The site addressed here, on a SUF system NifU family Fe-S cluster assembly protein from Mycoplasmatota, mixes exposed hydrophobic side chains with charges of both signs. A binder must cover the nonpolar surface while accommodating the polar groups around it. All structures and effects on binding below are plausible estimates from structure prediction, and none is a measurement.

Target sequence: MSYFNDESMYREIIIDHTKNPRNIKKPNDDYKKAYLKNPSCGDEITLYVLYDEKENKVKDITYKVSGCSICCASASMMSELFIGKTKEEIDKIIQNFNNMVTGQEYDEDMLGDAISLKGVVNVPPRIKCATLGYKAFQKVIGDSHEM

Starting design, a 64-residue minibinder: QSLIDYLRSMPADELDRKLFRPFERAFKEAAREARENGDEAGEEAVYRQQAIFLDFFFDLFANQ

Structure prediction before any mutation:
């Protein structure tokens, strides 16, 4: 079979994250949370972020996601990318991910397994699915600013 | 052949509604049912079929 090119491997990475979502756990009361739902397709996420104020880093992320394989896999990949990062590093990751799925210049080295989602650029209705977790993170940070 | 040409002529939002959404729903339900029945080989087959479907679906747009 000639399905072992980069594109075929990307689909396997997407399905692996759908089948084996990373960082699934029960959050405690110290996590800040936000909920988002994509109204056009019904994908939804509740994102829980534990922020280390002393180190200025995301200490942990967990989530509850319901939706298509793109949405679920994207949330799983995002959780791996963001743990251990500062808000500034995460802002750059979010910008590069958004650039990738909208056809703009981006840095592959910042995206880890999320590079497997590059084909979403060709499927505009699914861009919102790929970005849902990233938007939920921005909402968590925005809602937390009142502290 | 002519099916591929037909699918490539459809607007992306229509392909999403008529192809992607129904197939993804079906894969999710089939995988859940296989898991609930303890059918590990069946569950794995569903994920393999889903990977093939995703590769096909994204390839519909790869040249345009």
């Amino acid at each position: 079979m000639s399905y072992f090119n980069d594109e075929s491997m990307y689909r396997e990475i997407i399905i692996d994250h759908t089948k084996n979502p990373r960082n699934i756990k029960k959050p405690n009361d110290d996590y800040k949370k936000a909920y988002l739902k994509n109204p056009s397709c019904g994908d939804e996420i509740t994102l829980y972020v534990l922020y280390d104020e002393k180190e200025n880093k995301v200490k942990d992320i967990t989530y509850k996601v319901s939706g298509c394989s793109i949405c679920c896999a994207s949330a799983s990949m995002m959780s791996e990318l963001f743990i251990g990062k500062t808000k500034e590093e995460i802002d750059k990751i979010i910008q590069n991910f958004n650039n990738m799925v909208t056809g703009q210049e981006y840095d592959e080295d910042m995206l880890g397994d999320a590079i497997s989602l590059k084909g979403v650029v060709n499927v505009p209705p699914r861009i919102k699915c790929a970005t849902l977790g990233y938007k939920a993170f921005q909402k968590v940070i925005g809602d937390s600013h009142e502290m | 052949q002519s099916l591929i040409d037909y699918l490539r002529s459809m607007p992306a939002d229509e392909l999403d509604r008529k192809l992607f959404r129904p197939f993804e729903r079906a894969f999710k339900e089939a995988a859940r049912e296989a898991r609930e029945n303890g059918d590990e080989a069946g569950e794995e087959a569903v994920y393999r079929q889903q990977a093939i479907f995703l590769d096909f679906f994204f390839d519909l747009f790869a040249n345009q």

Two binder helices form the starting interface. Helix 2 runs past target P125, R126 and the C68–I70 segment, while helix 3 lies along target R11, I15 and K19 and reaches V123. All mutations are in the binder, and each variant is built on and compared with the current lead, initially the starting design.

## Variant 1: E24W, Q50R, A51L

E24 hydrogen-bonds to target S69, including its backbone. Q50 rests on target I15, and A51 grazes target R11, E12 and I15. The three mutations likely give a much poorer binder than the current lead. No reliable binding pose emerges, so new contacts cannot be assigned. Lost hydrogen bonds and crowding by three larger side chains are both possible causes.

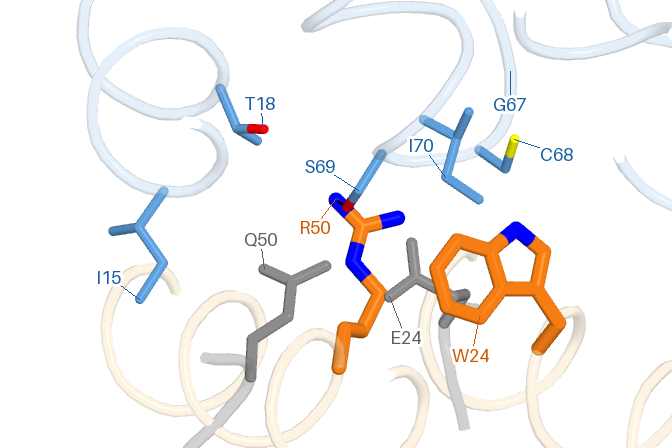
E24W and Q50R near target I15, T18 and G67–I70, with old side chains in gray, new ones in orange and target residues in blue, as in all close-ups. These views use one predicted model apiece and draw its polar contacts as dashes; the text goes by what most predictions agree on, which may be fewer bonds.

## Variant 2: I52D, D55F

I52 has no stable target contact, while D55 lies against target R11 and forms a salt bridge with it. Against the current lead, this pair likely wins on binding, and it is carried forward. D52 takes over the bridge to R11, and F55 covers target E7, Y10, R11 and I14. Binder R48 gains a bridge to target E12 and contact with I15, which binder Y47, Q50 and L54 release. Keeping the charge pair while adding nonpolar contact may explain the gain, though neither mutation is isolated.

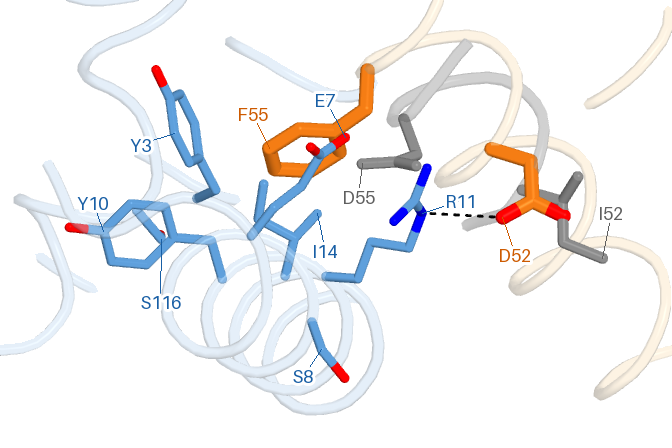
D55F and I52D near target E7, Y10, R11 and I14.

## Variant 3: F57Y

F57, on helix 3, leans against target V123. With F57Y, the complex is predicted to form more readily, and this variant becomes the current lead. The tyrosine keeps the same partner, and the contacts do not explain the gain. Its hydroxyl may suit a partly solvent-exposed position.

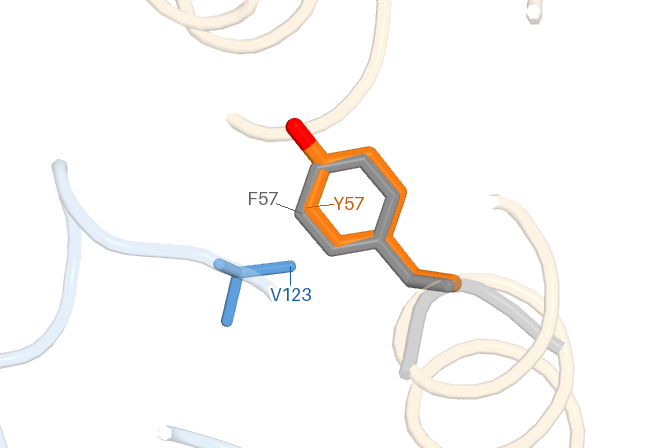
F57Y beside target V123.

## Variant 4: F55D, D59E

F55 covers target E7, Y10, R11 and I14, and D59 sits near the like charge of E7. The variant is expected to keep roughly the affinity of the current lead, which is retained. D55 restores its bridge to R11, and E59 has no persistent partner. The added charge pair and reduced repulsion may offset the lost ring, so position 55 apparently need not be aromatic.

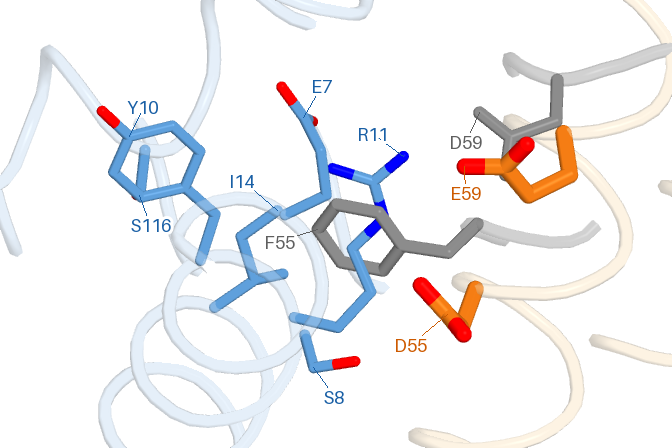
F55D and D59E near target E7, Y10, R11 and I14.

## Variant 5: F20T, L54M, F55S

F20, on helix 2, fits against target C68, I70 and R126. L54 also touches I70, and F55 covers the target's E7–I14 patch. Compared with the current lead, the variant shows a large loss of predicted affinity. T20 only grazes R126, S55 scarcely reaches E7 and R11, and M54 shifts to target I14. Binder R21 and E24 lose their hydrogen bonds to target S40 and S69. Removing two rings at once probably leaves the interface underfilled.

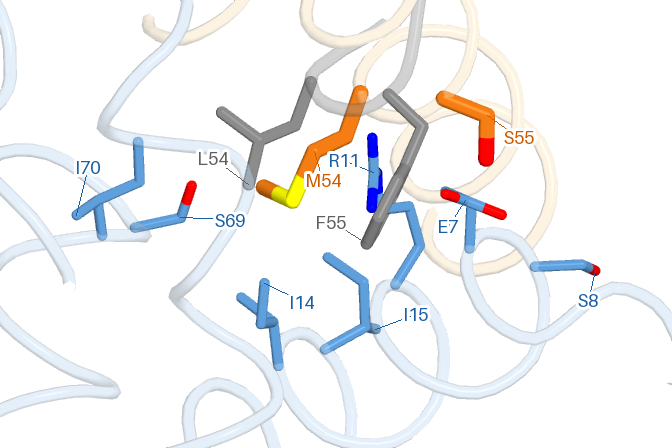
F55S and L54M near target E7, R11, I14 and I70.

## Variant 6: A12F, Y47D, D59Y

A12 touches target P125, Y47 lies on target T18 and K19, and D59 is near target E7. These mutations likely make a far poorer binder than the current lead. Each new residue finds a partner: F12 meets target P124 and P125, D47 bridges to K19, and Y59 contacts E7. However, binder F20 loses target C68, I70 and R126, suggesting that the peripheral gains come at the expense of central packing.

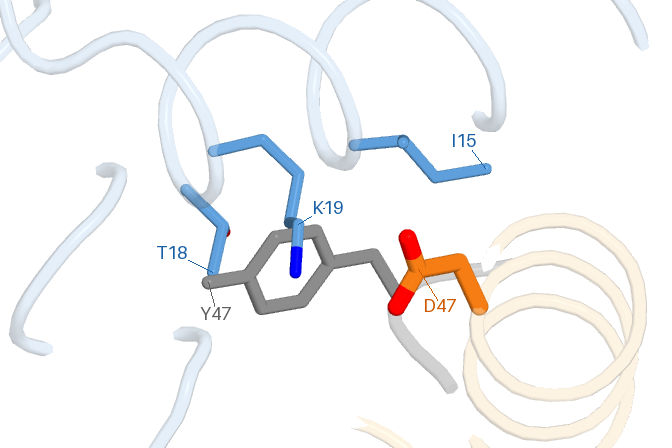
Y47D near target I15, T18 and K19.

## Variant 7: E44R, F58L

E44 forms a salt bridge with target K19. F58 nestles among target I70, G119, V120 and V123, and its backbone hydrogen-bonds to target N122. Against the current lead, the pair likely loses on binding by a wide margin. R44 places a positive charge beside K19, and L58 keeps only G119 and V123. Repulsion and an incompletely filled hydrophobic pocket could both contribute.

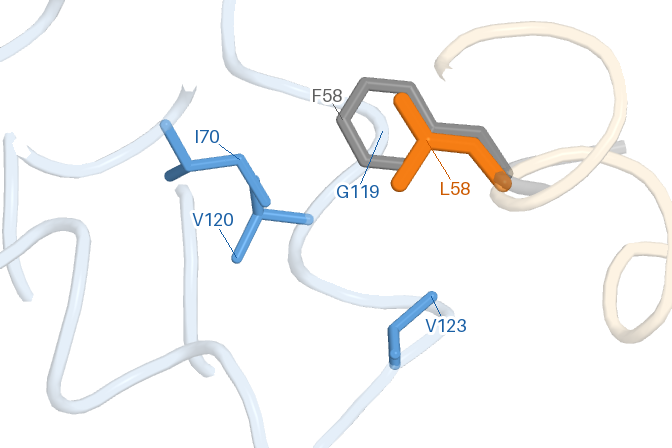
F58L among target I70, G119, V120 and V123.

## Variant 8: R21E, L54M, F55H

R21 hydrogen-bonds to the backbone of target S40, close to the like charge of target R126. L54 touches target I70, and F55 spans the target's E7–I14 patch. With these mutations, the complex is predicted to form much less readily. E21 trades the S40 bond for a bridge to R126, M54 reaches target I14, S69 and I70, and H55 retains only target Y10 and R11. The contacts offer no clear cause, but the new charge pair is evidently not enough to carry this combination.

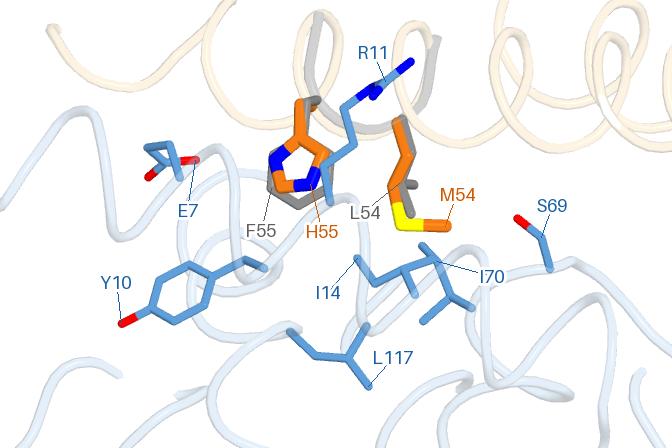
F55H and L54M near target Y10, R11, I14, S69 and I70.

## Variant 9: R48E, Q50R, F61H

R48 bridges to target E12 and lies along target I15. Q50 contacts target S69, and F61 brushes target N122. The variant is expected to lose affinity relative to the current lead. E48 and R50 make only glancing contacts, while H61 stays as marginal as F61. Loss of the E12 bridge and I15 packing is a plausible cause.

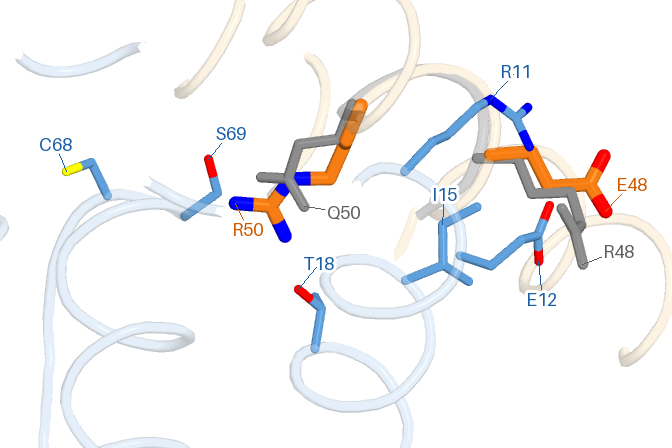
R48E and Q50R near target R11, E12, I15, T18, C68 and S69.

## Variant 10: D59S

D59, on helix 3, lies near the negative charge of target E7. Compared with the current lead, D59S shows essentially no change in predicted affinity and is not adopted. The serine has no lasting target contact. The repulsion it removes is probably weak and screened by solvent.

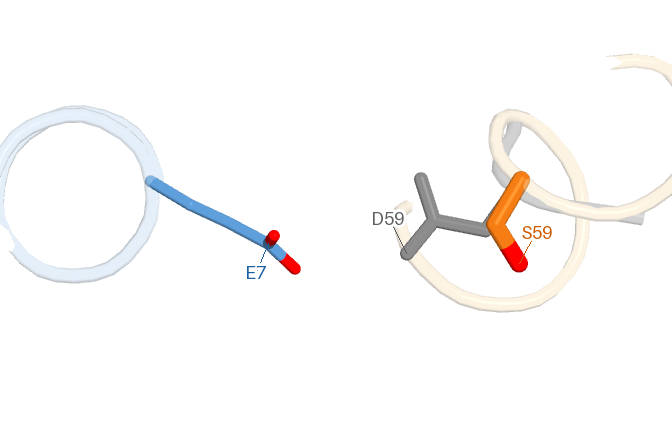
D59S near target E7.

## Variant 11: E24Y, F55L, F58M

E24 hydrogen-bonds to target S69, F55 covers the target's E7–I14 patch, and F58 fills the pocket by target I70 and V123. The result is likely a much poorer binder than the current lead. Y24 exchanges the S69 bonds for one to the backbone of target G67, and binder R21 releases target S40. L55 keeps all the partners of F55, but M58 loses I70 and V123. This points toward positions 24 and 58 without distinguishing between them.

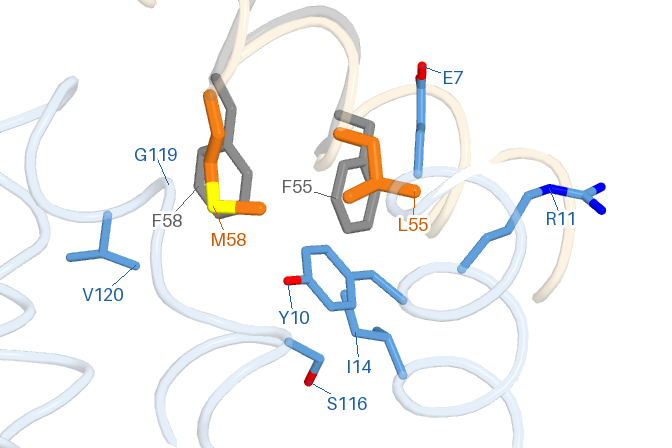
F58M and F55L near target E7, Y10, R11, I14, G119 and V120.

## Variant 12: Y47F, F55Y, F58L

Y47 rests on target T18 and K19, F55 on the target's E7–I14 patch, and F58 in the pocket by target I70. Against the current lead, this set likely loses heavily on binding. F47 preserves its contacts. Y55 hydrogen-bonds to E7 but gives up target Y10 and I14, and L58 misses target I70 and V123. Leucine again appears too small for the pocket, although its effect is not isolated.

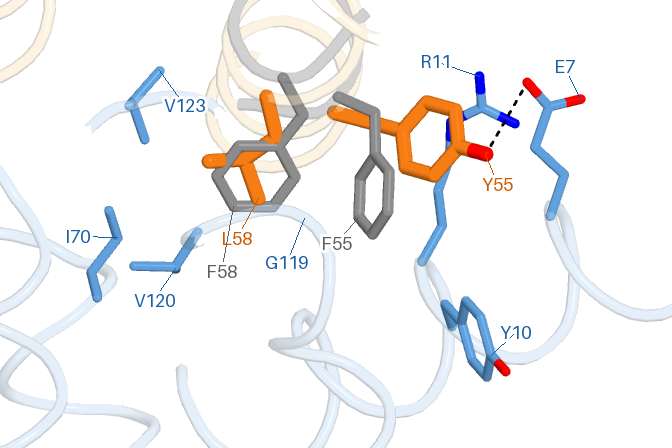
F58L and F55Y near target E7, R11, I70, G119, V120 and V123.

## Variant 13: E24D, F55V, Y57F

E24 bonds to target S69, F55 spans the target's E7–I14 patch, and Y57 touches target V123. With all three changed, the complex is predicted to form far less readily. D24 keeps the S69 bonds and F57 keeps V123, but V55 contacts only target E7 and R11. Reversing the favorable F57Y mutation probably contributes, as may valine's low helix propensity and the shorter reach of aspartate.

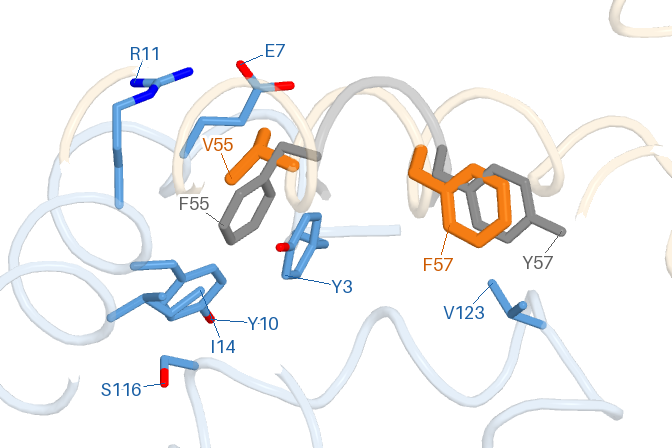
F55V and Y57F near target E7, Y10, R11, I14 and V123.

## Variant 14: E44M

E44, on helix 3, lies against target K19 and pairs with its charge. The E44M variant is expected to keep about the affinity of the current lead, which stays in place. Methionine contacts both K19 and target I15. Nonpolar contact apparently compensates for the lost salt bridge.

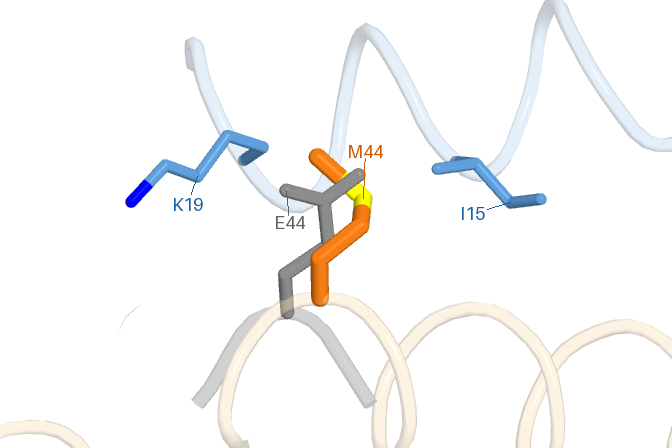
E44M beside target I15 and K19.

## Variant 15: D16E

D16, on helix 2, sits against target P125 and bridges to target R126. In comparison with the current lead, D16E shows a loss of predicted affinity. Glutamate keeps the bridge but lies along R126 instead of P125. Binder R21 gains target C41, while binder F58 loses target V123. The extra methylene may shift the binder slightly, so length seems to matter even when charge is conserved.

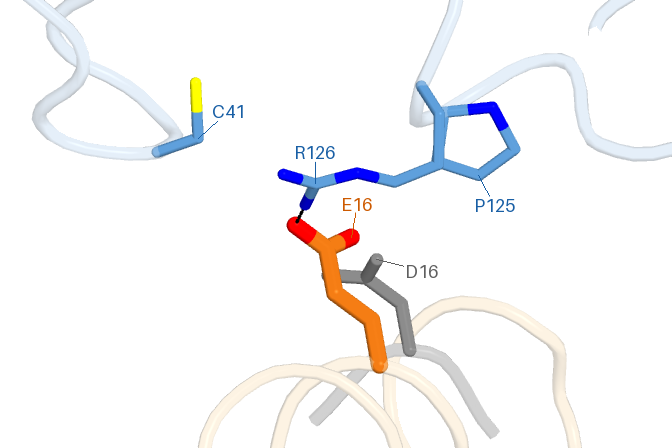
D16E near target C41, P125 and R126.

## Variant 16: R48I, F55D, D59V

R48 engages target E12 and I15, F55 covers the target's E7–I14 patch, and D59 neighbors target E7. These mutations likely yield a far poorer binder than the current lead. I48 finds no stable partner, D55 touches target R11 without a salt bridge, and V59 reaches target F4. Binder Q50 also leaves target S69. Because F55D is tolerated in variant 4, suspicion falls on the loss of R48 or on valine in the helix.

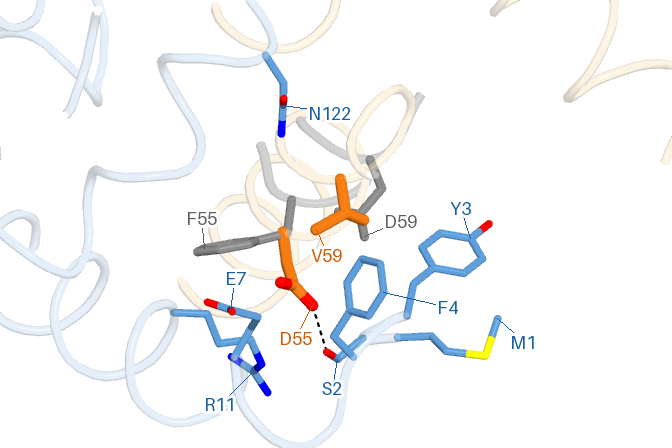
F55D and D59V near target F4, E7 and R11.

## Variant 17: K28H, Y57F

K28, on helix 2, grazes target G67, and Y57 contacts target V123. Against the current lead, the pair likely loses on binding. H28 makes no steady contact, and F57 still meets V123. Together with variant 3, this suggests a preference for tyrosine at position 57, though K28H may share the cost.

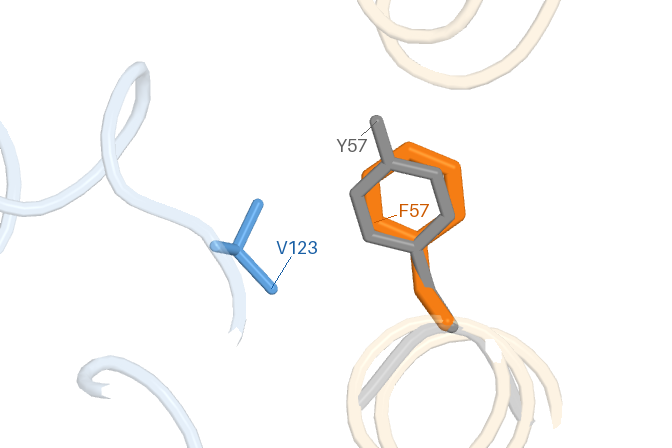
Y57F beside target V123.

## Variant 18: A12D, F55M, F61H

A12 touches target P125, F55 covers the target's E7–I14 patch, and F61 brushes target N122. With these mutations, the complex is predicted to form more readily, and all three pass into the current lead. D12 contacts target P124 as well as P125, M55 retains only E7, and H61 remains marginal. Binder R21 loses its bond to target S40, and binder D59 no longer lies close to E7. These contacts do not readily explain the gain, and no single mutation can be credited.

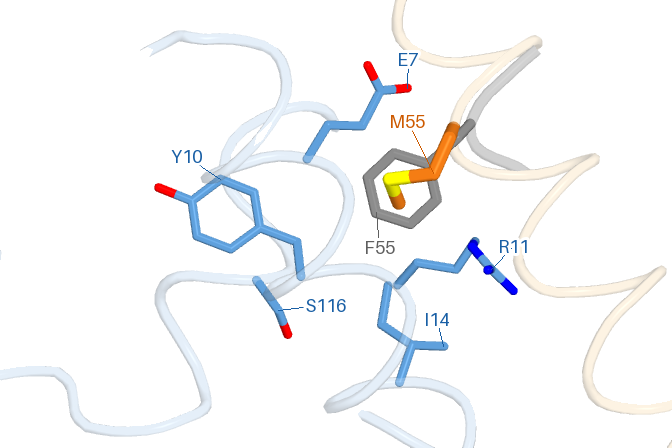
F55M near target E7, Y10, R11, I14 and S116.

## Variant 19: F58Y

F58 contacts target I70, G119, V120 and V123, with a backbone hydrogen bond to target N122. The F58Y variant is expected to lose much of the current lead's affinity. Tyrosine keeps all of these except I70. Its hydroxyl probably fits poorly in the nonpolar pocket. Leucine and methionine also lose I70 here, and this single mutation gives the clearest evidence that the position favors phenylalanine.

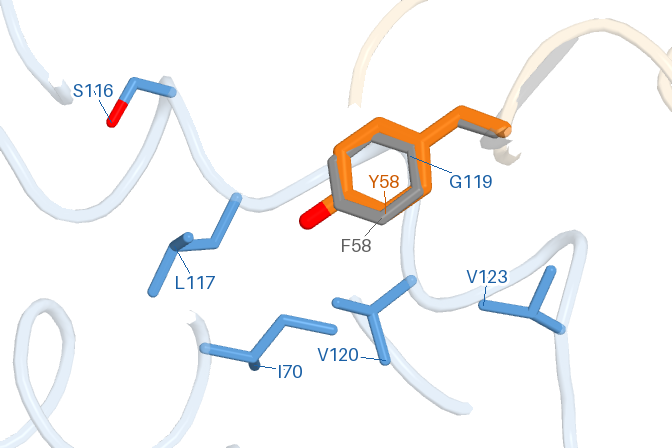
F58Y among target I70, G119, V120 and V123.

## The resulting design

Variant 18 is the best design overall, differing from the start by A12D, I52D, D55M, F57Y and F61H. It is predicted to bind far better than the starting design, with a confidently modelled interface.

Final sequence: QSLIDYLRSMPDDELDRKLFRPFERAFKEAAREARENGDEAGEEAVYRQQADFLMFYFDLHANQ

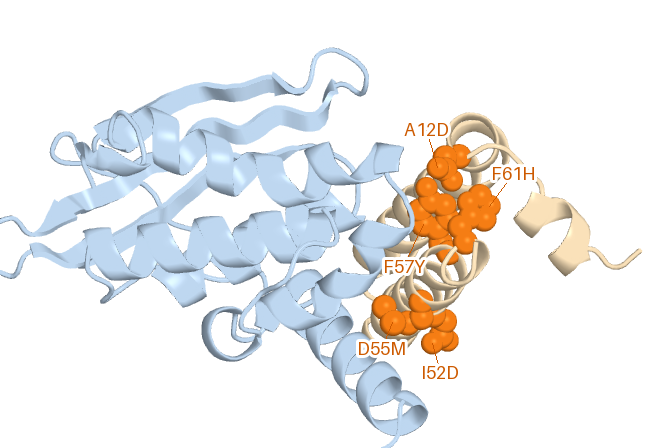
The final complex, with the target in pale blue, the binder in pale orange and side chains that differ from the start as orange spheres.

## What the target wants from a binder

The predictions favor a hydrophobic center around target I70, supplied by binder F58, F20 and L54. Phenylalanine at 58 is the best-supported requirement, while the evidence for positions 20 and 54 comes from combined mutations. At neighboring position 57, against target V123, tyrosine is preferred to phenylalanine.

Around this center, the predictions favor well-placed polar groups. Binder D16 pairs with target R126 and does better than the longer glutamate. Binder E24 hydrogen-bonds to target S69, R48 pairs with target E12 while covering I15, and D52 pairs with target R11, although none of these three is tested alone.

The edges appear more permissive. Binder position 44 accepts glutamate or methionine, 59 accepts aspartate or serine, and 55 accepts phenylalanine, methionine or aspartate depending on the accompanying mutations. The changes to avoid, according to the predictions, are a smaller or hydroxyl-bearing side chain at 58, a longer acid at 16, and combinations that strip away R48, replace E24 or pull F20 off the target.